# A minibinder against a COQ10 START domain protein

The starting design was a 77-residue minibinder directed at a coenzyme Q-binding COQ10 START domain-containing protein from Hymenochaetaceae.

Target: MATLPPNVEKGVFFVHVTREIDAPVDKAWDVLTDLSKYHEWNPFVRSMTIVNASKEEDADQTLAEGKYLLMKCHIPPTMDDSARNQAPLELVKVVDGVNHRLSWVNVDYPSFALRAERWQTLTAAGDGKSKYETWEVFNGVLAYFVKFFMEKSLRRSFDGFADGLKAQSERS

Starting design: MLTFREYLMAKAYFFFKKLRKFLKRILKKLKSSGNAKSEFGKILIKYIEKLIDLLELMIDSIEYEYPEEIEEYLEEQ

Structure prediction before any mutation:
């Protein structure tokens, strides 16, 4: 059964990327949800650590709804860990292993200033292949600054994430 | 020759660098004062830090898209 992405309202700005992955959905999902391996394949999100609201590391690093993710990100994307890091704090909204949906939202800013909600889905595309789809919707006053100054570097970062996931999932 | 958009982006790049420097000075003063322990001071520090993070993102994004234009802007000043 195909899993539909949840509806999100159009925001000030959004990024939307799709890829076909020549691997089964479950394999791509395992890559997407194995937080320990992100540095191996992801030029945008270099790592994610499960933390509490005070950014203290959780002993249990199993991805789950209601947990916080402290990320290390490169925008524009690069595998070079000497580049400037951003450390956004995200709240996990959805981890749906049955329908292969993952969602998070930033909690670093008040929503009137900046709210960025990301969704990722994997669906079967036939013949042992999958379709990866992701989008992020940006709202708040600062989203206009993101749109005007960062659109290209953000689109490259999302492309890097998607291409990295595709390549990692397709490895034997 | 810079287009209007390129000129604006280069000008914004240098403005964001100046603003970041200013906010870092304010942040240093706040962290060294007794205000750093109050709830209001903690909130202010948190959001100044996040504003600096956003400025750094915009600086890096402009540099990525317009590296030669930034250099040309400097030469014209």
């Amino acid at each position: 059964m195909a899993t539909l992405p949840p509806n999100v309202e159009k925001g000030v700005f959004f990024v939307h990327v799709t890829r076909e992955i020549d691997a089964p959905v479950d394999k791509a999902w395992d890559v997407l949800t194995d937080l320990s391996k992100y540095h191996e394949w992801n030029p945008f999100v270099r790592s994610m650590t499960i933390v509490n609201a005070s950014k203290e590391e959780d002993a249990d690093q199993t991805l789950a709804e209601g947990k916080y993710l402290l990320m290390k990100c490169h925008i524009p994307p690069t595998m070079d860990d000497s580049a400037r890091n951003q450390a956004p704090l995200e709240l996990v909204k959805v981890v749906d292993g049955v329908n292969h949906r993952l969602s998070w939202v930033n909690v670093d800013y008040p929503s009137f200033a900046l709210r960025a909600e990301r969704w990722q889905t994997l669906t079967a595309a036939g013949d042992g292949k999958s379709k990866y789809e992701t989008w992020e919707v940006f709202n708040g006053v600062l989203a206009y600054f993101v749109k005007f100054f960062m659109e290209k570097s953000l689109r490259r970062s999302f492309d890097g994430f998607a291409d990295g996931l595709k390549a990692q999932s397709e490895r034997s | 020759m810079l287009t209007f958009r390129e000129y604006l982006m280069a000008k914004a790049y240098f403005f964001f660098k100046k603003l970041r420097k200013f906010l870092k000075r304010i942040l240093k003063k706040l962290k060294s004062s007794g205000n750093a322990k109050s709830e209001f001071g903690k909130i202010l520090i948190k959001y100044i830090e996040k504003l600096i993070d956003l400025l750094e993102l915009m600086i890096d994004s402009i540099e990525y898209e317009y590296p030669e234009e930034i250099e040309e802007y400097l030469e014209e000043q």

The binder's first helix lay against target F148 and F149. Its second ran from the target loop at D108 to P110, past L142 and M150, to R156, with acidic side chains reaching target R84. All structures and binding effects here were computed, not measured. Each variant was compared with the reference, the best design up to that point.

## K to E at position 46, K to A at position 50

Binder K46 only grazed target D108, while K50 formed a salt bridge with it and packed against target Y109. For this variant, predicted association was disfavored relative to the reference. E46 found no stable partner and A50 kept only the Y109 contacts, so losing positive charge near D108 was a plausible cause.

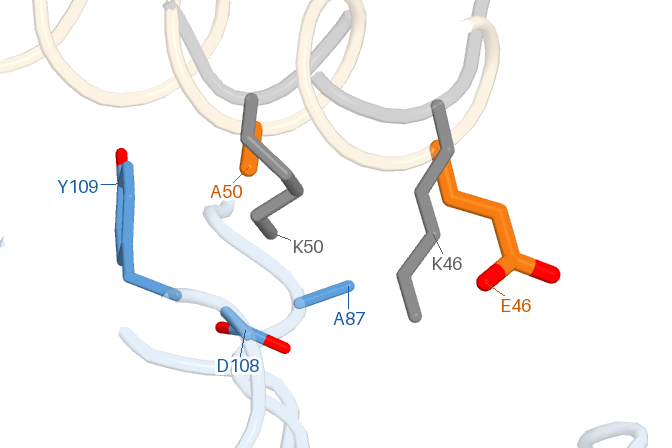
Mutations at binder positions 46 and 50 near target D108 and Y109, with old side chains gray, new ones orange and target residues blue. Only one of the repeated predictions is pictured each time, with dashes for its possible hydrogen bonds; the text goes by what most predictions agree on, which may be fewer bonds.

## L to D at position 8

Binder L8 rested on target F148. Versus the reference, the variant was predicted to bind about equally well. D8 made no lasting contact, suggesting that the leucine's packing was dispensable, although new polar contacts from binder E65 may have compensated.

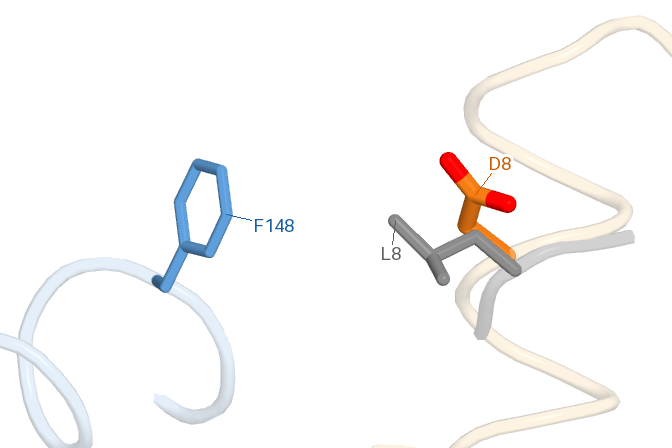
L to D at binder position 8, beside target F148.

## R to W at position 20, S to N at position 61

Binder R20 sat near the like charge of target R84; S61 touched target M150 and hydrogen-bonded to S153. The direction of predicted binding was sharply downward. W20 had no steady partner. N61 kept the serine's contacts and added a bond to the target F149 backbone, but binder Y64 lost its hydrogen bond to target R156. Crowding at 61 was possible, though neither mutation was isolated.

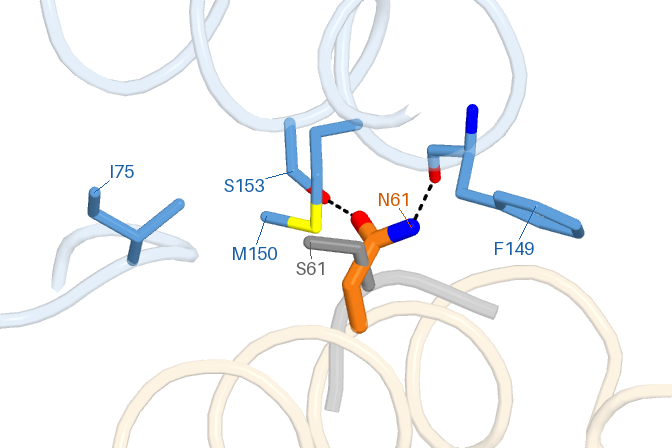
S to N at binder position 61, among target F149, M150 and S153.

## M to I at position 9, K to F at position 50

Binder M9 spanned target F148 and F149, and K50 paired with target D108. With these mutations in place, predicted binding fell steeply. I9 reached only F148, while F50 packed against target Y109 and L142 without the salt bridge. Either loss could have outweighed the new hydrophobic contact.

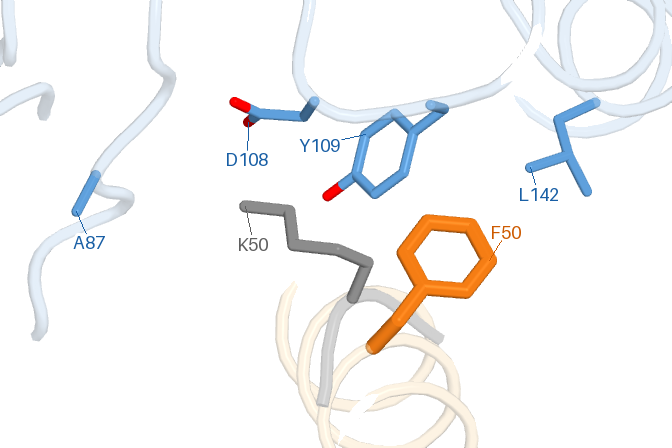
K to F at binder position 50, near target D108, Y109 and L142.

## L to F at position 57, E to R at position 65

Binder L57 nestled against target I75, Q86 and M150, and E65 lay against target K152. Modelled association was strongly disfavored relative to the reference. F57 kept the same neighbors, while R65 put a positive charge beside K152. Repulsion, extra bulk or both may have been responsible.

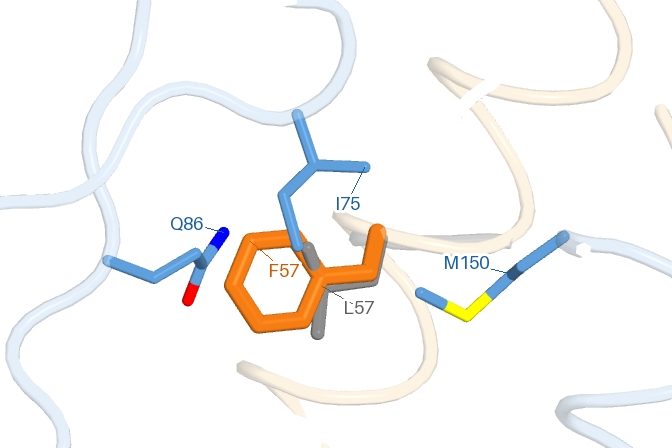
L to F at binder position 57, among target I75, Q86 and M150.

## Y to F at position 47, L to E at position 51

Binder Y47 leaned on target P110; L51 had no regular target contact. The variant was predicted to bind far worse than the reference. Neither new residue engaged the target, and binder K50 lost its backbone hydrogen bond to target Y109. The glutamate may also have disturbed the binder's own packing.

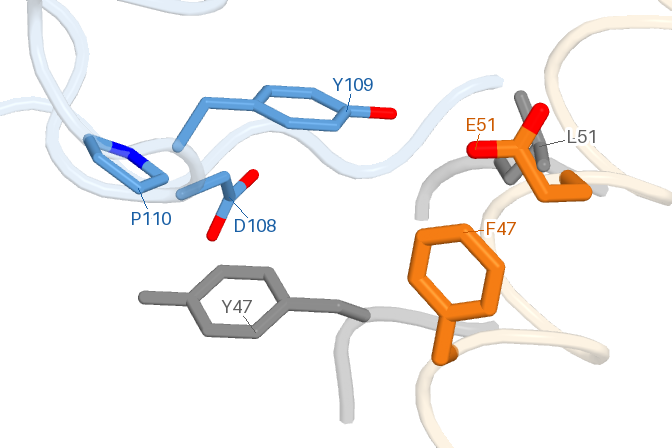
Mutations at binder positions 47 and 51, near target D108, Y109 and P110.

## S to H at position 61

Binder S61 occupied a spot next to target M150 and S153. Computed binding moved sharply downward. H61 touched more of the target helix, but binder I62 lost target F149, and Y64 lost S153 and its hydrogen bond to R156. As with asparagine, a larger side chain seemed to displace its neighbors.

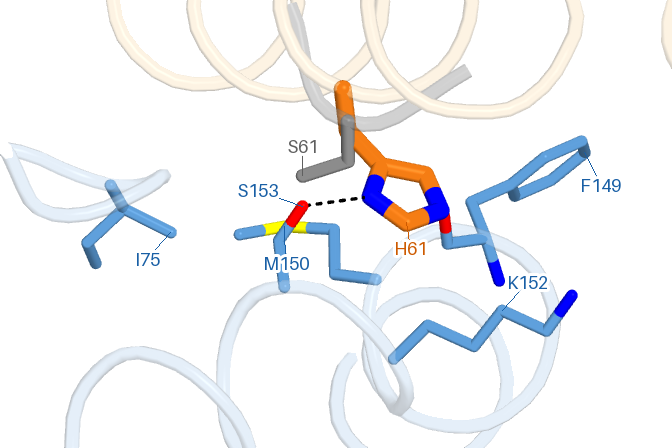
S to H at binder position 61, with target F149, M150, K152 and S153.

## A to R at position 12, L to P at position 54

Binder A12 contacted target F149, and L54 contacted target L142. Predicted binding dropped greatly, and the complex could not be modelled reliably. Proline may have broken the second helix, or arginine may not have fitted against F149.

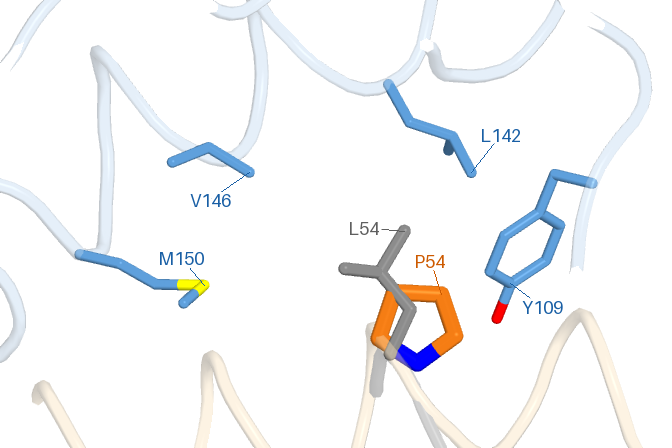
L to P at binder position 54, with target Y109, L142, V146 and M150.

## L to V at position 54, D to A at position 60

Binder L54 packed against target L142, and D60 formed a salt bridge with target R84. Predicted association was heavily disfavored against the reference. The shorter V54 touched target Y109 instead of L142, and A60 gave up the salt bridge. Both losses could have contributed.

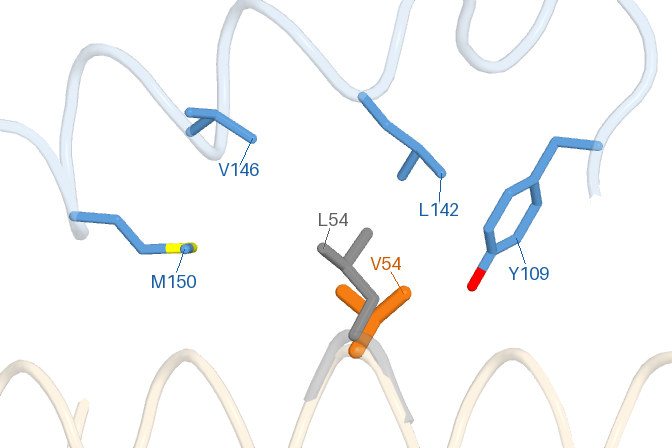
L to V at binder position 54, near target Y109 and L142.

## Y to F at position 64

Binder Y64 lay against target P76, S153 and R156, hydrogen-bonding to the last. The variant was expected to bind about as well as the reference. F64 retained the packing and also touched target K152, suggesting that the hydroxyl added little.

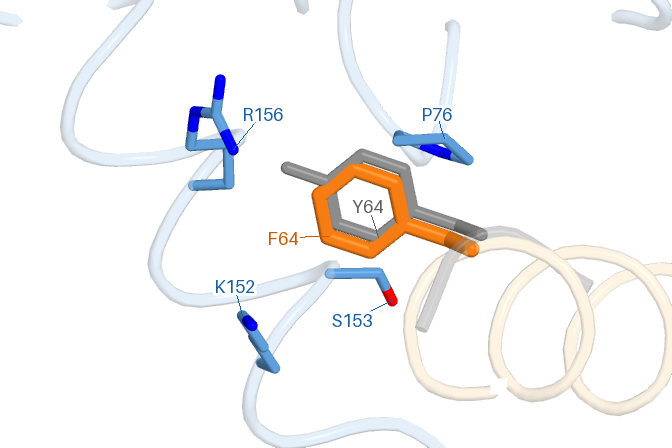
Y to F at binder position 64, among target P76, K152, S153 and R156.

## K to Q at position 50, L to W at position 51

Binder K50 bridged to target D108, while L51 made no consistent target contact. The direction of modelled binding was downward. Q50 hydrogen-bonded to the D108 backbone, W51 found no partner, and binder Y47 left target P110. A neutral hydrogen bond may have been a poor substitute for the charge pair, though tryptophan could share the blame.

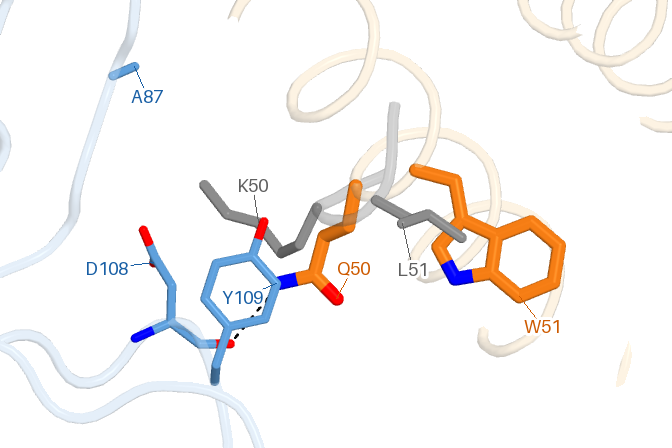
Mutations at binder positions 50 and 51, near target D108 and Y109.

## L to R at position 54

Binder L54 met target L142 in a hydrophobic patch. With arginine in place, predicted binding fell greatly. R54 only brushed target Y109 and L114, and the nearby K50 salt bridge and Y47 packing disappeared. Like the other replacements here, it suggested a site suited to leucine's shape and nonpolar character.

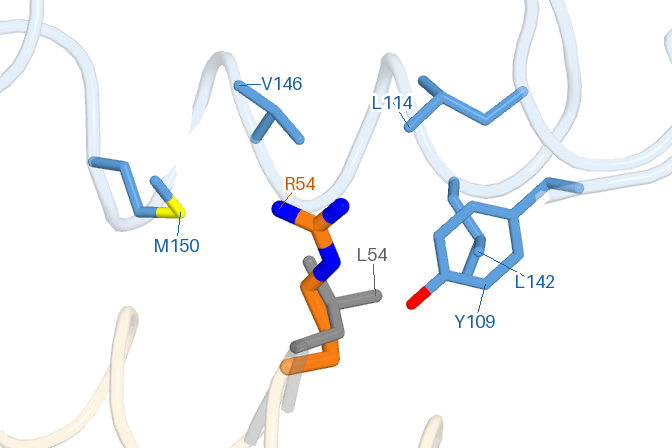
R replacing L at binder position 54, with target Y109, L114 and L142.

## A to S at position 12

Binder A12 sat against target F149. Predicted association was favored over the reference, and this variant became the new reference. S12 stayed small and kept that contact. Binder E65 gained bonds to target S153 and R156, while S61 and Y64 lost theirs. Similar E65 bonds had appeared in poorer variants, so the contacts did not clearly explain the gain.

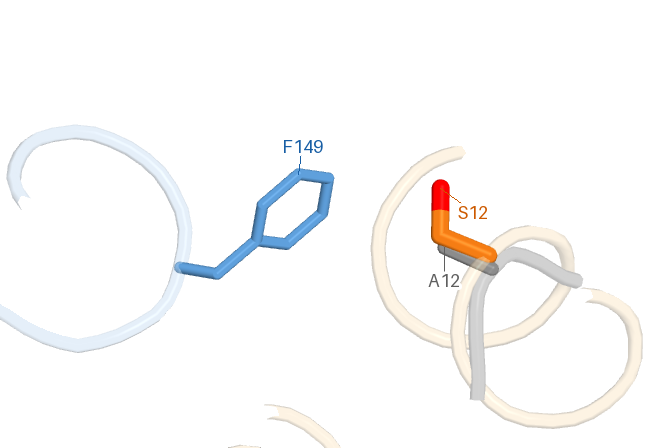
A to S at binder position 12, against target F149.

## F to Y at position 16, K to D at position 50

Binder F16 packed against target F149, and K50 still paired with target D108. Versus the S12 reference, the variant was predicted to bind far worse. Y16 kept its contact, whereas D50 lost the salt bridge and hardly reached target Y109. Placing an acid near D108 was the likelier cause, though it was not tested alone.

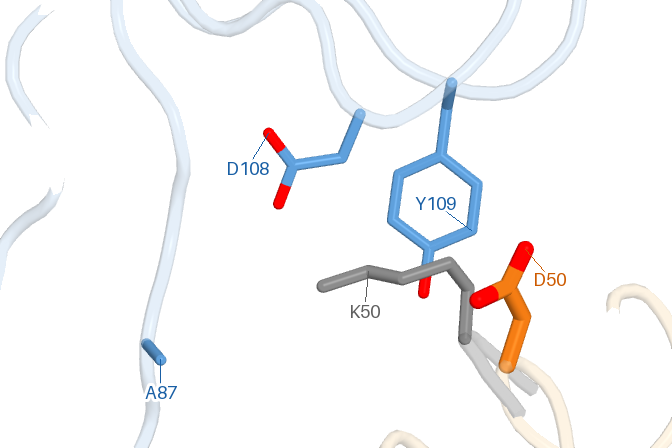
K to D at binder position 50, near target D108 and Y109.

## R to L at position 5, L to G at position 57

Binder R5 skimmed target F148, and L57 packed against target I75, Q86 and M150. Predicted binding moved upward, and both mutations joined S12 in the reference. L5 settled onto F148, while G57 was left with only faint contacts. Added hydrophobic packing or relief of crowding could have helped, but the two effects were not separated.

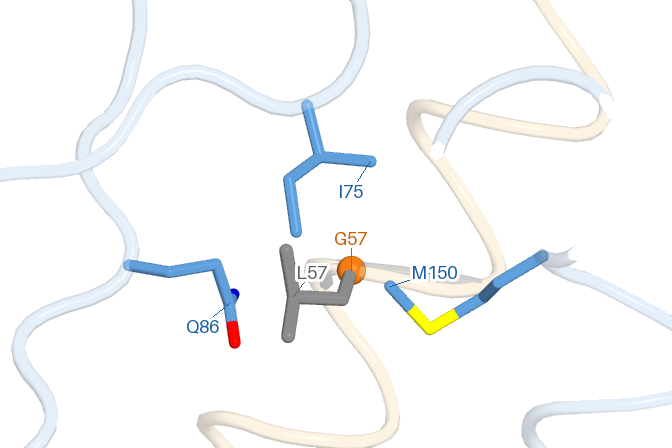
L to G at binder position 57, near target I75, Q86 and M150.

## The final design and what the target favors

The best design carried L5, S12 and G57. It was predicted to bind better than the start, with a confidently modelled interface.

Final design: MLTFLEYLMAKSYFFFKKLRKFLKRILKKLKSSGNAKSEFGKILIKYIEKLIDLLEGMIDSIEYEYPEEIEEYLEEQ

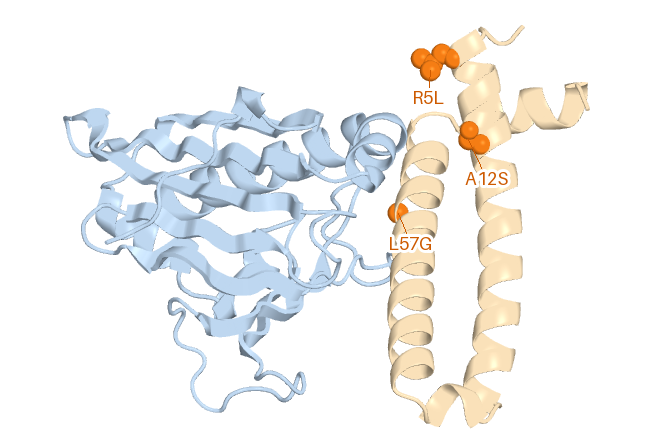
The final complex, target pale blue and binder pale orange, with side chains that differ from the start as orange spheres.

The predictions favored a largely hydrophobic face over target F148 and F149, supplied by binder L5, M9, F16, M58 and I62, with a small residue at 12. Single mutations most clearly supported leucine at 54, against target L142, and a small serine at 61. Position 8 tolerated aspartate, and 64 accepted tyrosine or phenylalanine.

Around this core, the predictions favored complementary charges: binder K50 for target D108, acids at 56 and 60 for target R84, and E65 near target K152 and R156. That evidence came from paired mutations or contacts alone, as did the case against bulk at 57. The changes to avoid, as modelled, were enlarging 61, replacing L54 and, less certainly, removing or reversing those charges.